Designing a minibinder for a DUF664 domain-containing protein

The target is a DUF664 domain-containing protein from Armatimonadota, or possibly one domain of it.

Target sequence: MEKINALVAAWDEGHWEFTLVFEGLSDEDLWKRPHPKLLSVGELAGHIAYHEASMAPGGTFDSPLVDKRFNYYDDHADHPVHLPMTVAQTLEEVKKVHEAAKAGIASVQDFDQLVPWRSDWTWGACLQYKVFHTAYHCGQAYSVRHLLGHTTTDN

The starting binder has 70 residues: MDFTKEQKIKALKAMLKRGKKAADLAALGNDFAYKEAKKMFGKDLKTYKEIFGETEEIKIAEKIYRELFS

Predicted structure:
Amino acid sequence: MEKINALVAAWDEGHWEFTLVFEGLSDEDLWKRPHPKLLSVGELAGHIAYHEASMAPGGTFDSPLVDKRFNYYDDHADHPVHLPMTVAQTLEEVKKVHEAAKAGIASVQDFDQLVPWRSDWTWGACLQYKVFHTAYHCGQAYSVRHLLGHTTTDN
Amino acid sequence: MDFTKEQKIKALKAMLKRGKKAADLAALGNDFAYKEAKKMFGKDLKTYKEIFGETEEIKIAEKIYRELFS
């Protein structure tokens, strides 16, 4: 459990850093791709949330961000998504989905058991991958933010 | 769309700084996550090279990538 607690803490830190990406963005820039080959901050938020929701109690969560269009497992990123959501609304949903996923993790009794949606991941491996996944897409989001001209942060 | 030199540098720096952090977190005993980090950041770097072209910034970023994932 000490290792699991450390992974949850690292995952939470990555989530917190991702929430800082929203500071100073306009509602329009949230859903703007700086180039057709890159995702918007909003699309990255949906991608993170969509994949966190599988860990929530019941394997999903009721949010506009939990939408299969944000799956991005293949090269179908040529279909831009622009939800009718402000920065504040989107950030709130990011936080709600993350808290739902944390509640699901808190209910896991044996992290060496397989997750219900894959045959090759334990809960422990899944959580460790989410630590990476959130940090990685956070980096893409800060990178995209800079290309939109929001270069005042050190990140 | 034209990006300034400063935007390119900051975009690449943000990607690589987070790549280092993600790789360090993955190295806490998950070889799969480390290999995915290497692959995904390599793909990102290729994408930025396609967008920015063969610039000095890209060459520096490629060197840093090789050092991070050696």

The target's site is largely helical, running from Gln128 to Leu148, with neighbouring loops around Pro34 and Asn155. Two binder helices lie against it. All structures and binding changes here are computed, not measured. Each variant is made from the baseline, the best design so far, and compared with it.

1. Ala11Lys with Lys21Glu is expected to weaken the complex greatly. The variant cannot be placed reliably on the target. In the baseline, binder Ala11 in helix 1 nestles against target Ser143 and Leu147, while Lys21 forms salt bridges with target Glu13 and Glu17. Lysine may crowd the first spot, and glutamate would bring like charges together at the second.

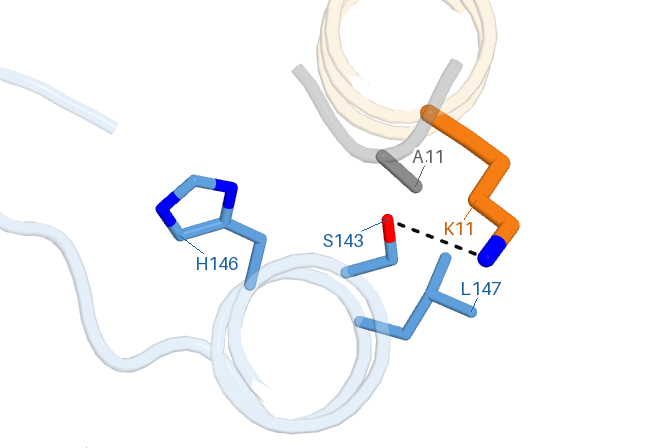
Ala11Lys beside target Ser143, His146 and Leu147, with the old side chain gray, the new one orange and target residues blue. Only one of the repeated predictions is pictured each time, with dashes for its possible hydrogen bonds; only those that persist from model to model count as bonds in the text.

2. The predicted verdict on Arg18His with Ala33Leu is improved binding. In helix 1, histidine gives up arginine's salt bridge to target Glu17 but still touches Glu17, Gly139 and Tyr142 and hydrogen-bonds to Asn155. In helix 2, alanine only grazed target Tyr129, whereas leucine rests against both Gln128 and Tyr129. Added nonpolar contact may help, though the mutations are not tested separately. Both enter the baseline.

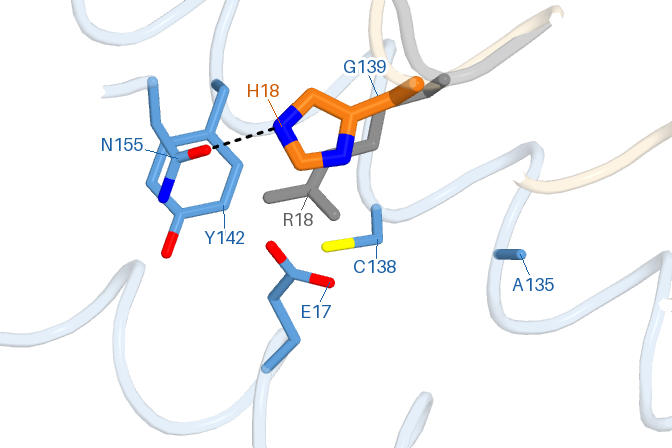
Arg18His with target Glu17, Ala135, Cys138, Gly139, Tyr142 and Asn155.

3. The Glu36Ile and Ala37Phe variant's predicted affinity stays about level with the baseline. In helix 2, isoleucine reaches target Phe132 where glutamate had no lasting contact, and phenylalanine adds target Tyr136 to alanine's contact with Phe132. Binder contacts with target Ser143 are lost, perhaps offsetting these gains. The baseline stands.

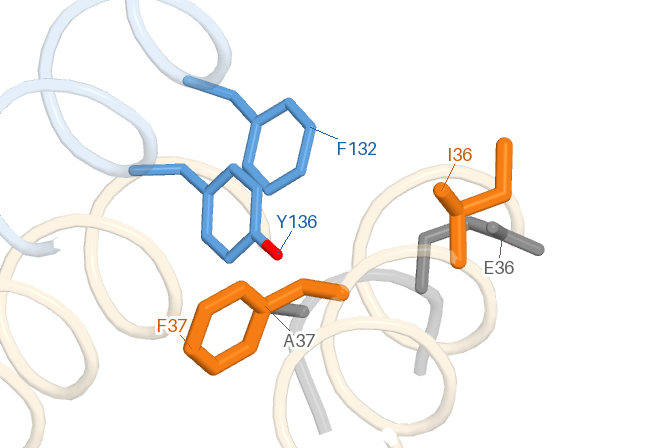
Glu36Ile and Ala37Phe with target Phe132 and Tyr136.

4. Lys17His with Met40Trp is expected to leave the complex about as stable. Histidine in helix 1 loses lysine's hydrogen bonds to target Asn155 and the Asp154 backbone. Tryptophan in helix 2 meets the same target rings as methionine, Phe132 and Tyr136, suggesting room for a large hydrophobic group. Neither mutation is kept.

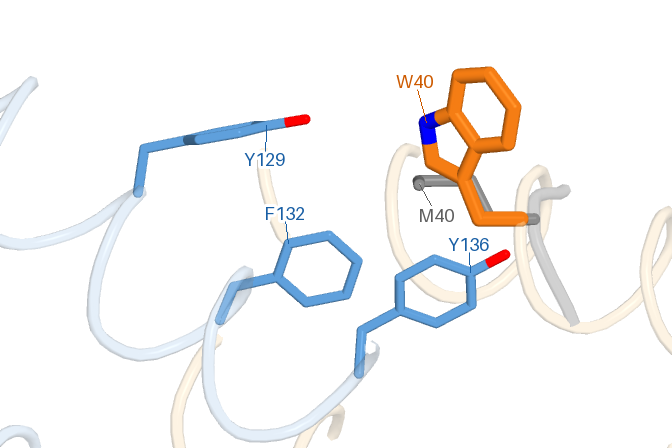
Met40Trp with target Tyr129, Phe132 and Tyr136.

5. For Met1Tyr with Ile51Tyr, the predicted verdict is sharply reduced binding, and no dependable binding arrangement emerges. The binder's terminal Met1 had touched target Pro34, and Ile51 in helix 2 had fitted against target His35 and Leu38. A long, rigid ring may suit this target loop less well than compact isoleucine.

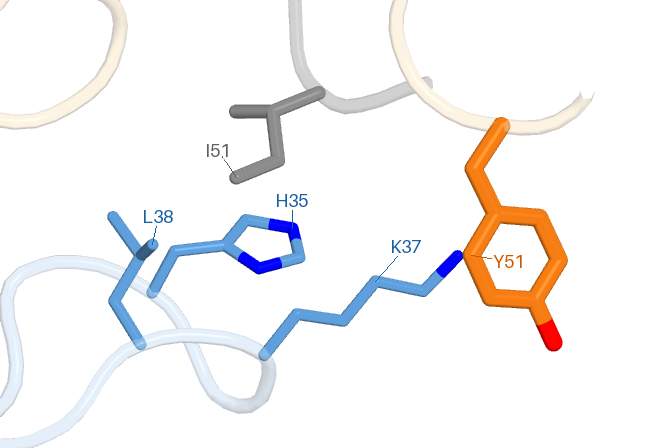
Ile51Tyr laid onto the earlier design's pose, beside target His35, Lys37 and Leu38.

6. The modelled affinity of the Phe3Ala and Ile51Gly variant sinks far below the baseline, again without a trustworthy placement. Phe3, in the binder's opening loop, had spanned target Pro34 and Leu147. Trimming it and Ile51 presumably strips hydrophobic cover from this end of the site, and glycine may also loosen helix 2.

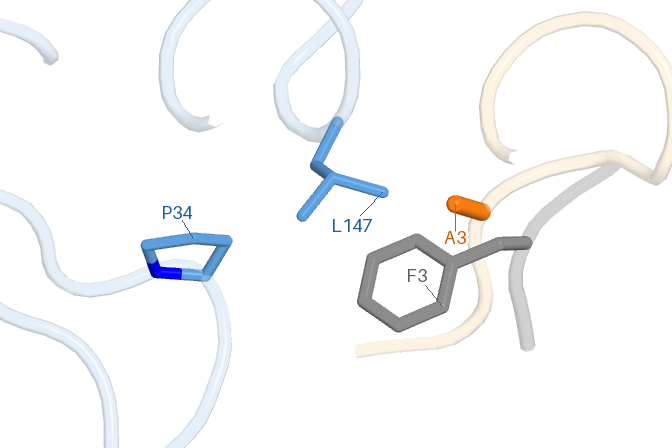
Phe3Ala with target Pro34 and Leu147.

7. Lys10Leu with Ala11Leu is expected to weaken the complex severely. Leucine at binder position 10 keeps target His146 but loses Thr151. Leucine at 11 retains alanine's contacts, including the backbone hydrogen bond to target Ser143, yet binder Met15 and Tyr48 both lose touch with that serine. Extra bulk may be wedging the surfaces apart.

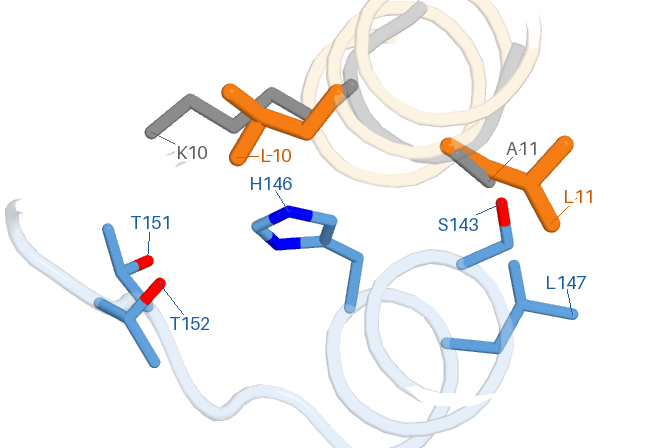
Lys10Leu and Ala11Leu with target Ser143, His146, Leu147, Thr151 and Thr152.

8. The predicted verdict on Lys17Asn with Ala26Thr is essentially unchanged binding. In helix 1, the shorter asparagine loses lysine's hydrogen bonds to target Asp154 and Asn155. Threonine reaches target Phe132, where alanine merely brushed Gln128. Either the effects cancel or both are small, and the baseline is retained.

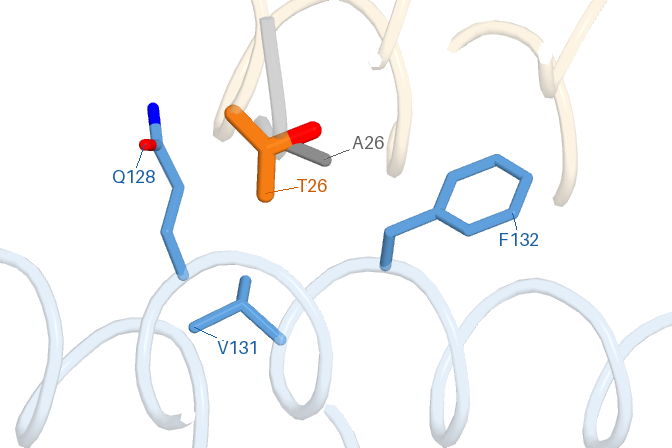
Ala26Thr with target Gln128, Val131 and Phe132.

9. The computed affinity of the Asp44Thr and Thr47Gln variant falls below the baseline. Binder Asp44 in helix 2 hydrogen-bonds to target Tyr136 and Gln140, whereas threonine keeps only the bond to Tyr136. Glutamine gains a bond to the backbone of target Lys37, which Thr47 scarcely reached. This apparently cannot replace a carboxylate serving both partners.

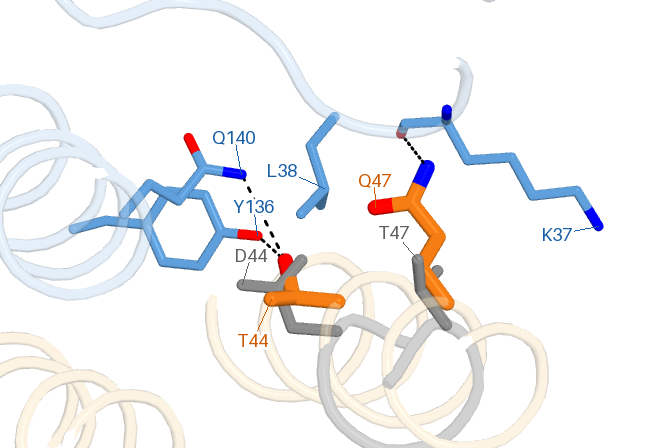
Asp44Thr and Thr47Gln with target Lys37, Leu38, Tyr136 and Gln140.

10. Leu28Met with Tyr48Phe is expected to make little difference to the complex. Methionine at the end of helix 1 finds target Leu7, where leucine only skimmed Gln128. Phenylalanine in helix 2 keeps tyrosine's contacts with target Leu38 and Ser143 but loses Leu147. The hydroxyl seems dispensable here, but neither mutation is adopted.

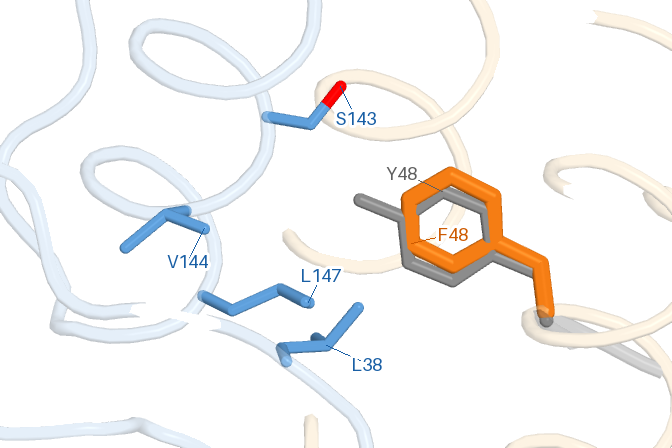
Tyr48Phe with target Leu38, Ser143, Val144 and Leu147.

11. For Met40Asn with Phe52Tyr, the predicted verdict is greatly reduced binding. Asparagine retains target Tyr136 but loses methionine's contact with Phe132. Binder Phe52, in helix 2, had rested on target Leu147, which tyrosine hardly reaches. Both mutations bring polar groups to hydrophobic contacts, where shedding water is probably costly.

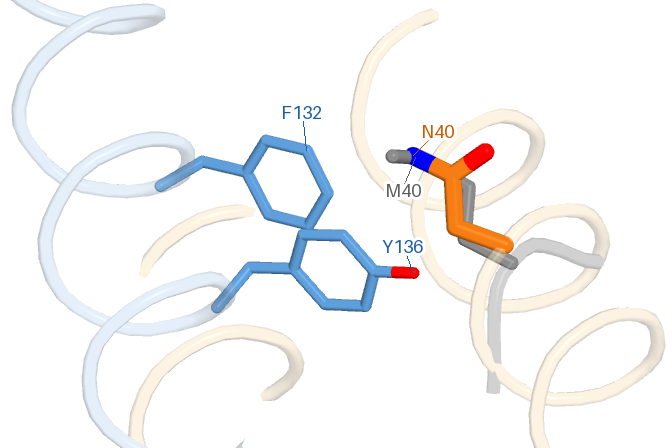
Met40Asn with target Phe132 and Tyr136.

12. The Met1Ile and Asp44Ala variant's predicted affinity drops below the baseline. The binder's first residue trades target Pro34 for His35. Alanine cannot make aspartate's hydrogen bonds to target Tyr136 and Gln140, and barely reaches the tyrosine. Together with variant 9, this suggests that Asp44 contributes through those bonds.

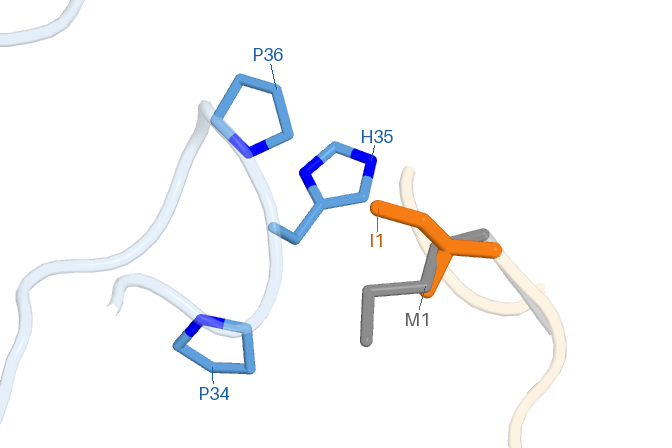
Met1Ile with target Pro34, His35 and Pro36.

13. Ala26His with Phe52Tyr is expected to weaken the complex greatly, and the model finds no convincing way to seat the binder. Histidine may be too large where alanine approached target Gln128, although the smaller threonine was tolerated. Phe52Tyr recurs from variant 11, casting suspicion on a hydroxyl near target Leu147 without isolating its effect.

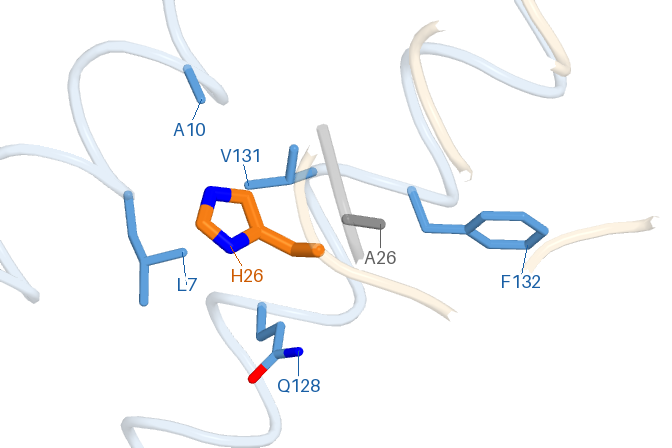
Ala26His with target Leu7, Ala10, Gln128, Val131 and Phe132.

14. The predicted verdict on Ala11Glu with Leu25Val is much poorer binding. Valine in helix 1 preserves leucine's contact with target Val131. Glutamate hydrogen-bonds to target Ser143 and His146, but binder Lys10 loses target Thr151 and binder Ala14 loses target Tyr142. The new bonds may not repay the cost of squeezing a larger, charged group into alanine's place.

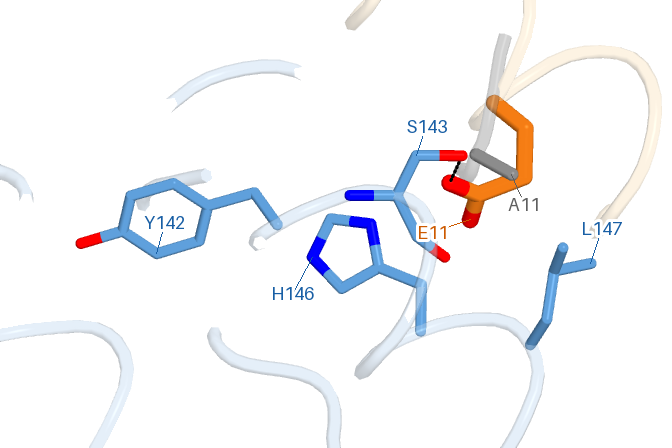
Ala11Glu with target Tyr142, Ser143, His146 and Leu147.

15. The modelled affinity of the Phe3Ser and Leu33Phe variant lies far below the baseline. Serine stays against target Leu147 and hydrogen-bonds to its backbone, but loses Pro34. Phenylalanine at binder position 33 adds target Trp121 to leucine's partners, Gln128 and Tyr129. As in variant 6, removing the ring at position 3 is a plausible cause.

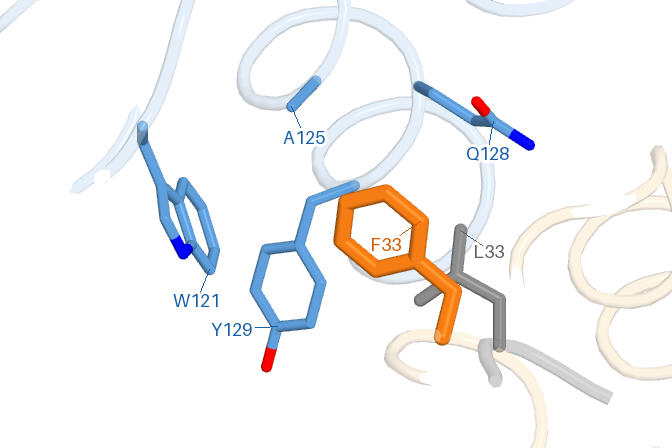
Leu33Phe with target Trp121, Ala125, Gln128 and Tyr129.

16. Lys21Tyr with Leu28Ser is expected to leave the complex roughly unchanged in strength. Tyrosine exchanges lysine's salt bridges to target Glu13 and Glu17 for contact with Ala135. Serine, like leucine, only grazes target Gln128. The salt bridges therefore appear replaceable, perhaps because water competes for them. The baseline stays.

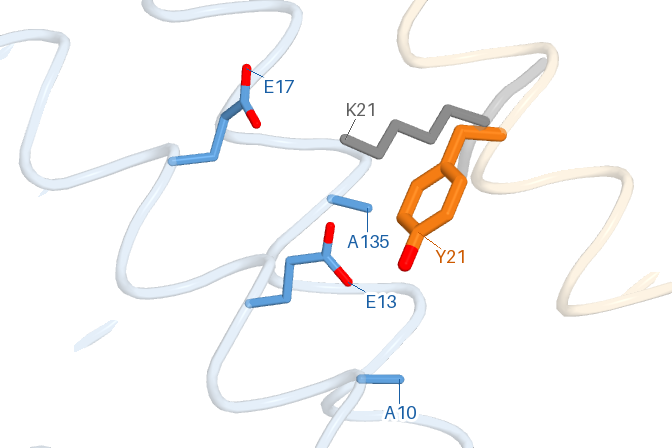
Lys21Tyr with target Ala10, Glu13, Glu17 and Ala135.

17. For Asp2Asn with Ala11Ile, the predicted verdict is severely reduced binding. Position 2, in the binder's opening loop, has no persistent target contact in either form, which points toward position 11. Isoleucine keeps alanine's contacts with target Ser143 and Leu147, but binder Phe3 loses target Pro34 and binder Met15 loses its bond to Ser143. Crowding is again the likely explanation.

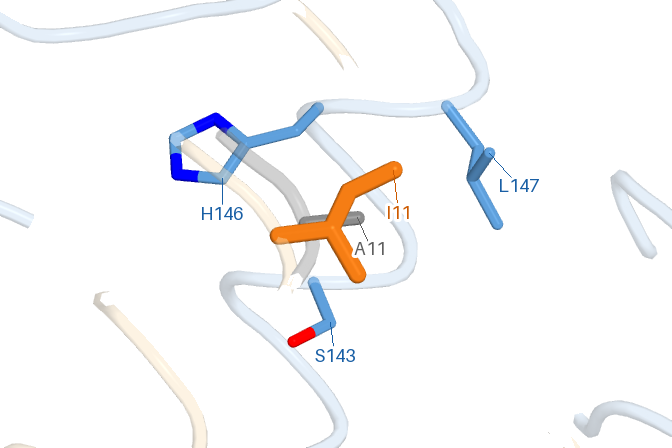
Ala11Ile with target Ser143, His146 and Leu147.

18. The predicted affinity of the Met15Tyr and Asn30Gly variant rises above the baseline. In helix 1, tyrosine lies against target Gln140, replacing methionine's backbone bond to Ser143. Glycine, in the loop between the binder's helices, gives up asparagine's hydrogen bond to target Gln128. Meanwhile binder Leu25 gains a backbone bond to Gln128, Ala22 reaches target Tyr136 and Leu33 reaches target Phe132, although Tyr48 loses packing contacts. A more flexible turn may let the helices settle, but neither mutation can be credited alone. Both are kept.

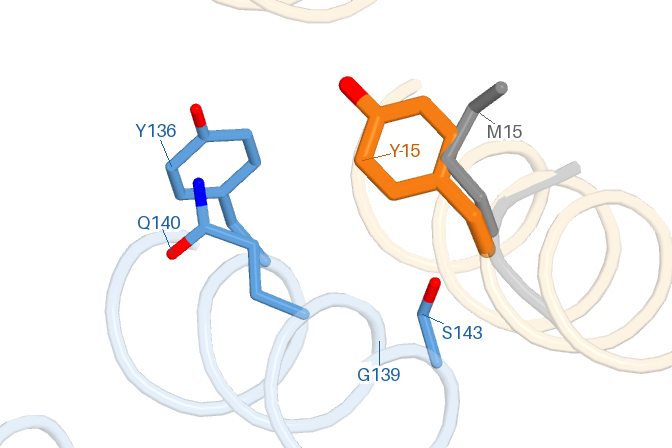
Met15Tyr with target Tyr136, Gly139, Gln140 and Ser143.

Variant 18 is the best design overall. It carries Met15Tyr, Arg18His, Asn30Gly and Ala33Leu, has a confidently modelled interface, and is predicted to bind better than the starting design.

Final sequence: MDFTKEQKIKALKAYLKHGKKAADLAALGGDFLYKEAKKMFGKDLKTYKEIFGETEEIKIAEKIYRELFS

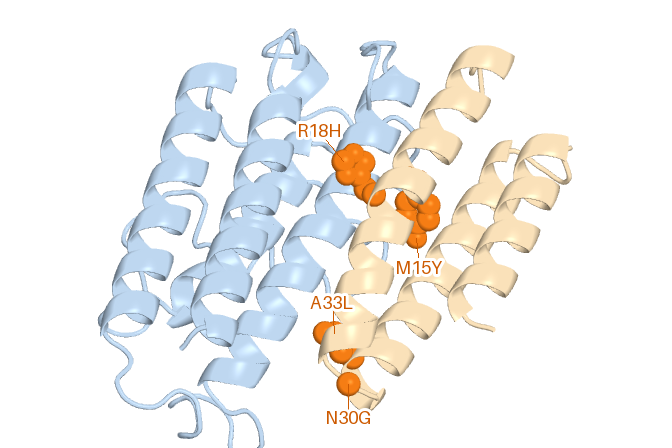
The final complex, with the target pale blue, the binder pale orange and side chains that differ from the start as orange spheres.

Because every variant pairs mutations, the lessons for single positions are inferences. At one end of the site, the predictions favor hydrophobic cover, with binder Phe3 and Phe52 on target Leu147 and binder Ile51 against target His35 and Leu38. They favor alanine at binder position 11, close to target Ser143, and aspartate at 44, bonded to target Tyr136 and Gln140. The target's aromatic patch of Tyr129, Phe132 and Tyr136 suits nonpolar binder residues such as Leu33 and Met40. His18, Tyr15 and Gly30 belong to the binder's favored pairs, while its positions 17, 21, 28 and 48 tolerate the more neutral changes seen in variants 4, 8, 10 and 16.

The predictions argue against enlarging binder Ala11, shrinking Phe3, replacing Ile51 with glycine or tyrosine, adding polarity at 40 or 52, and removing the carboxylate at 44. They favor preserving this close fit over adding contacts that disturb it.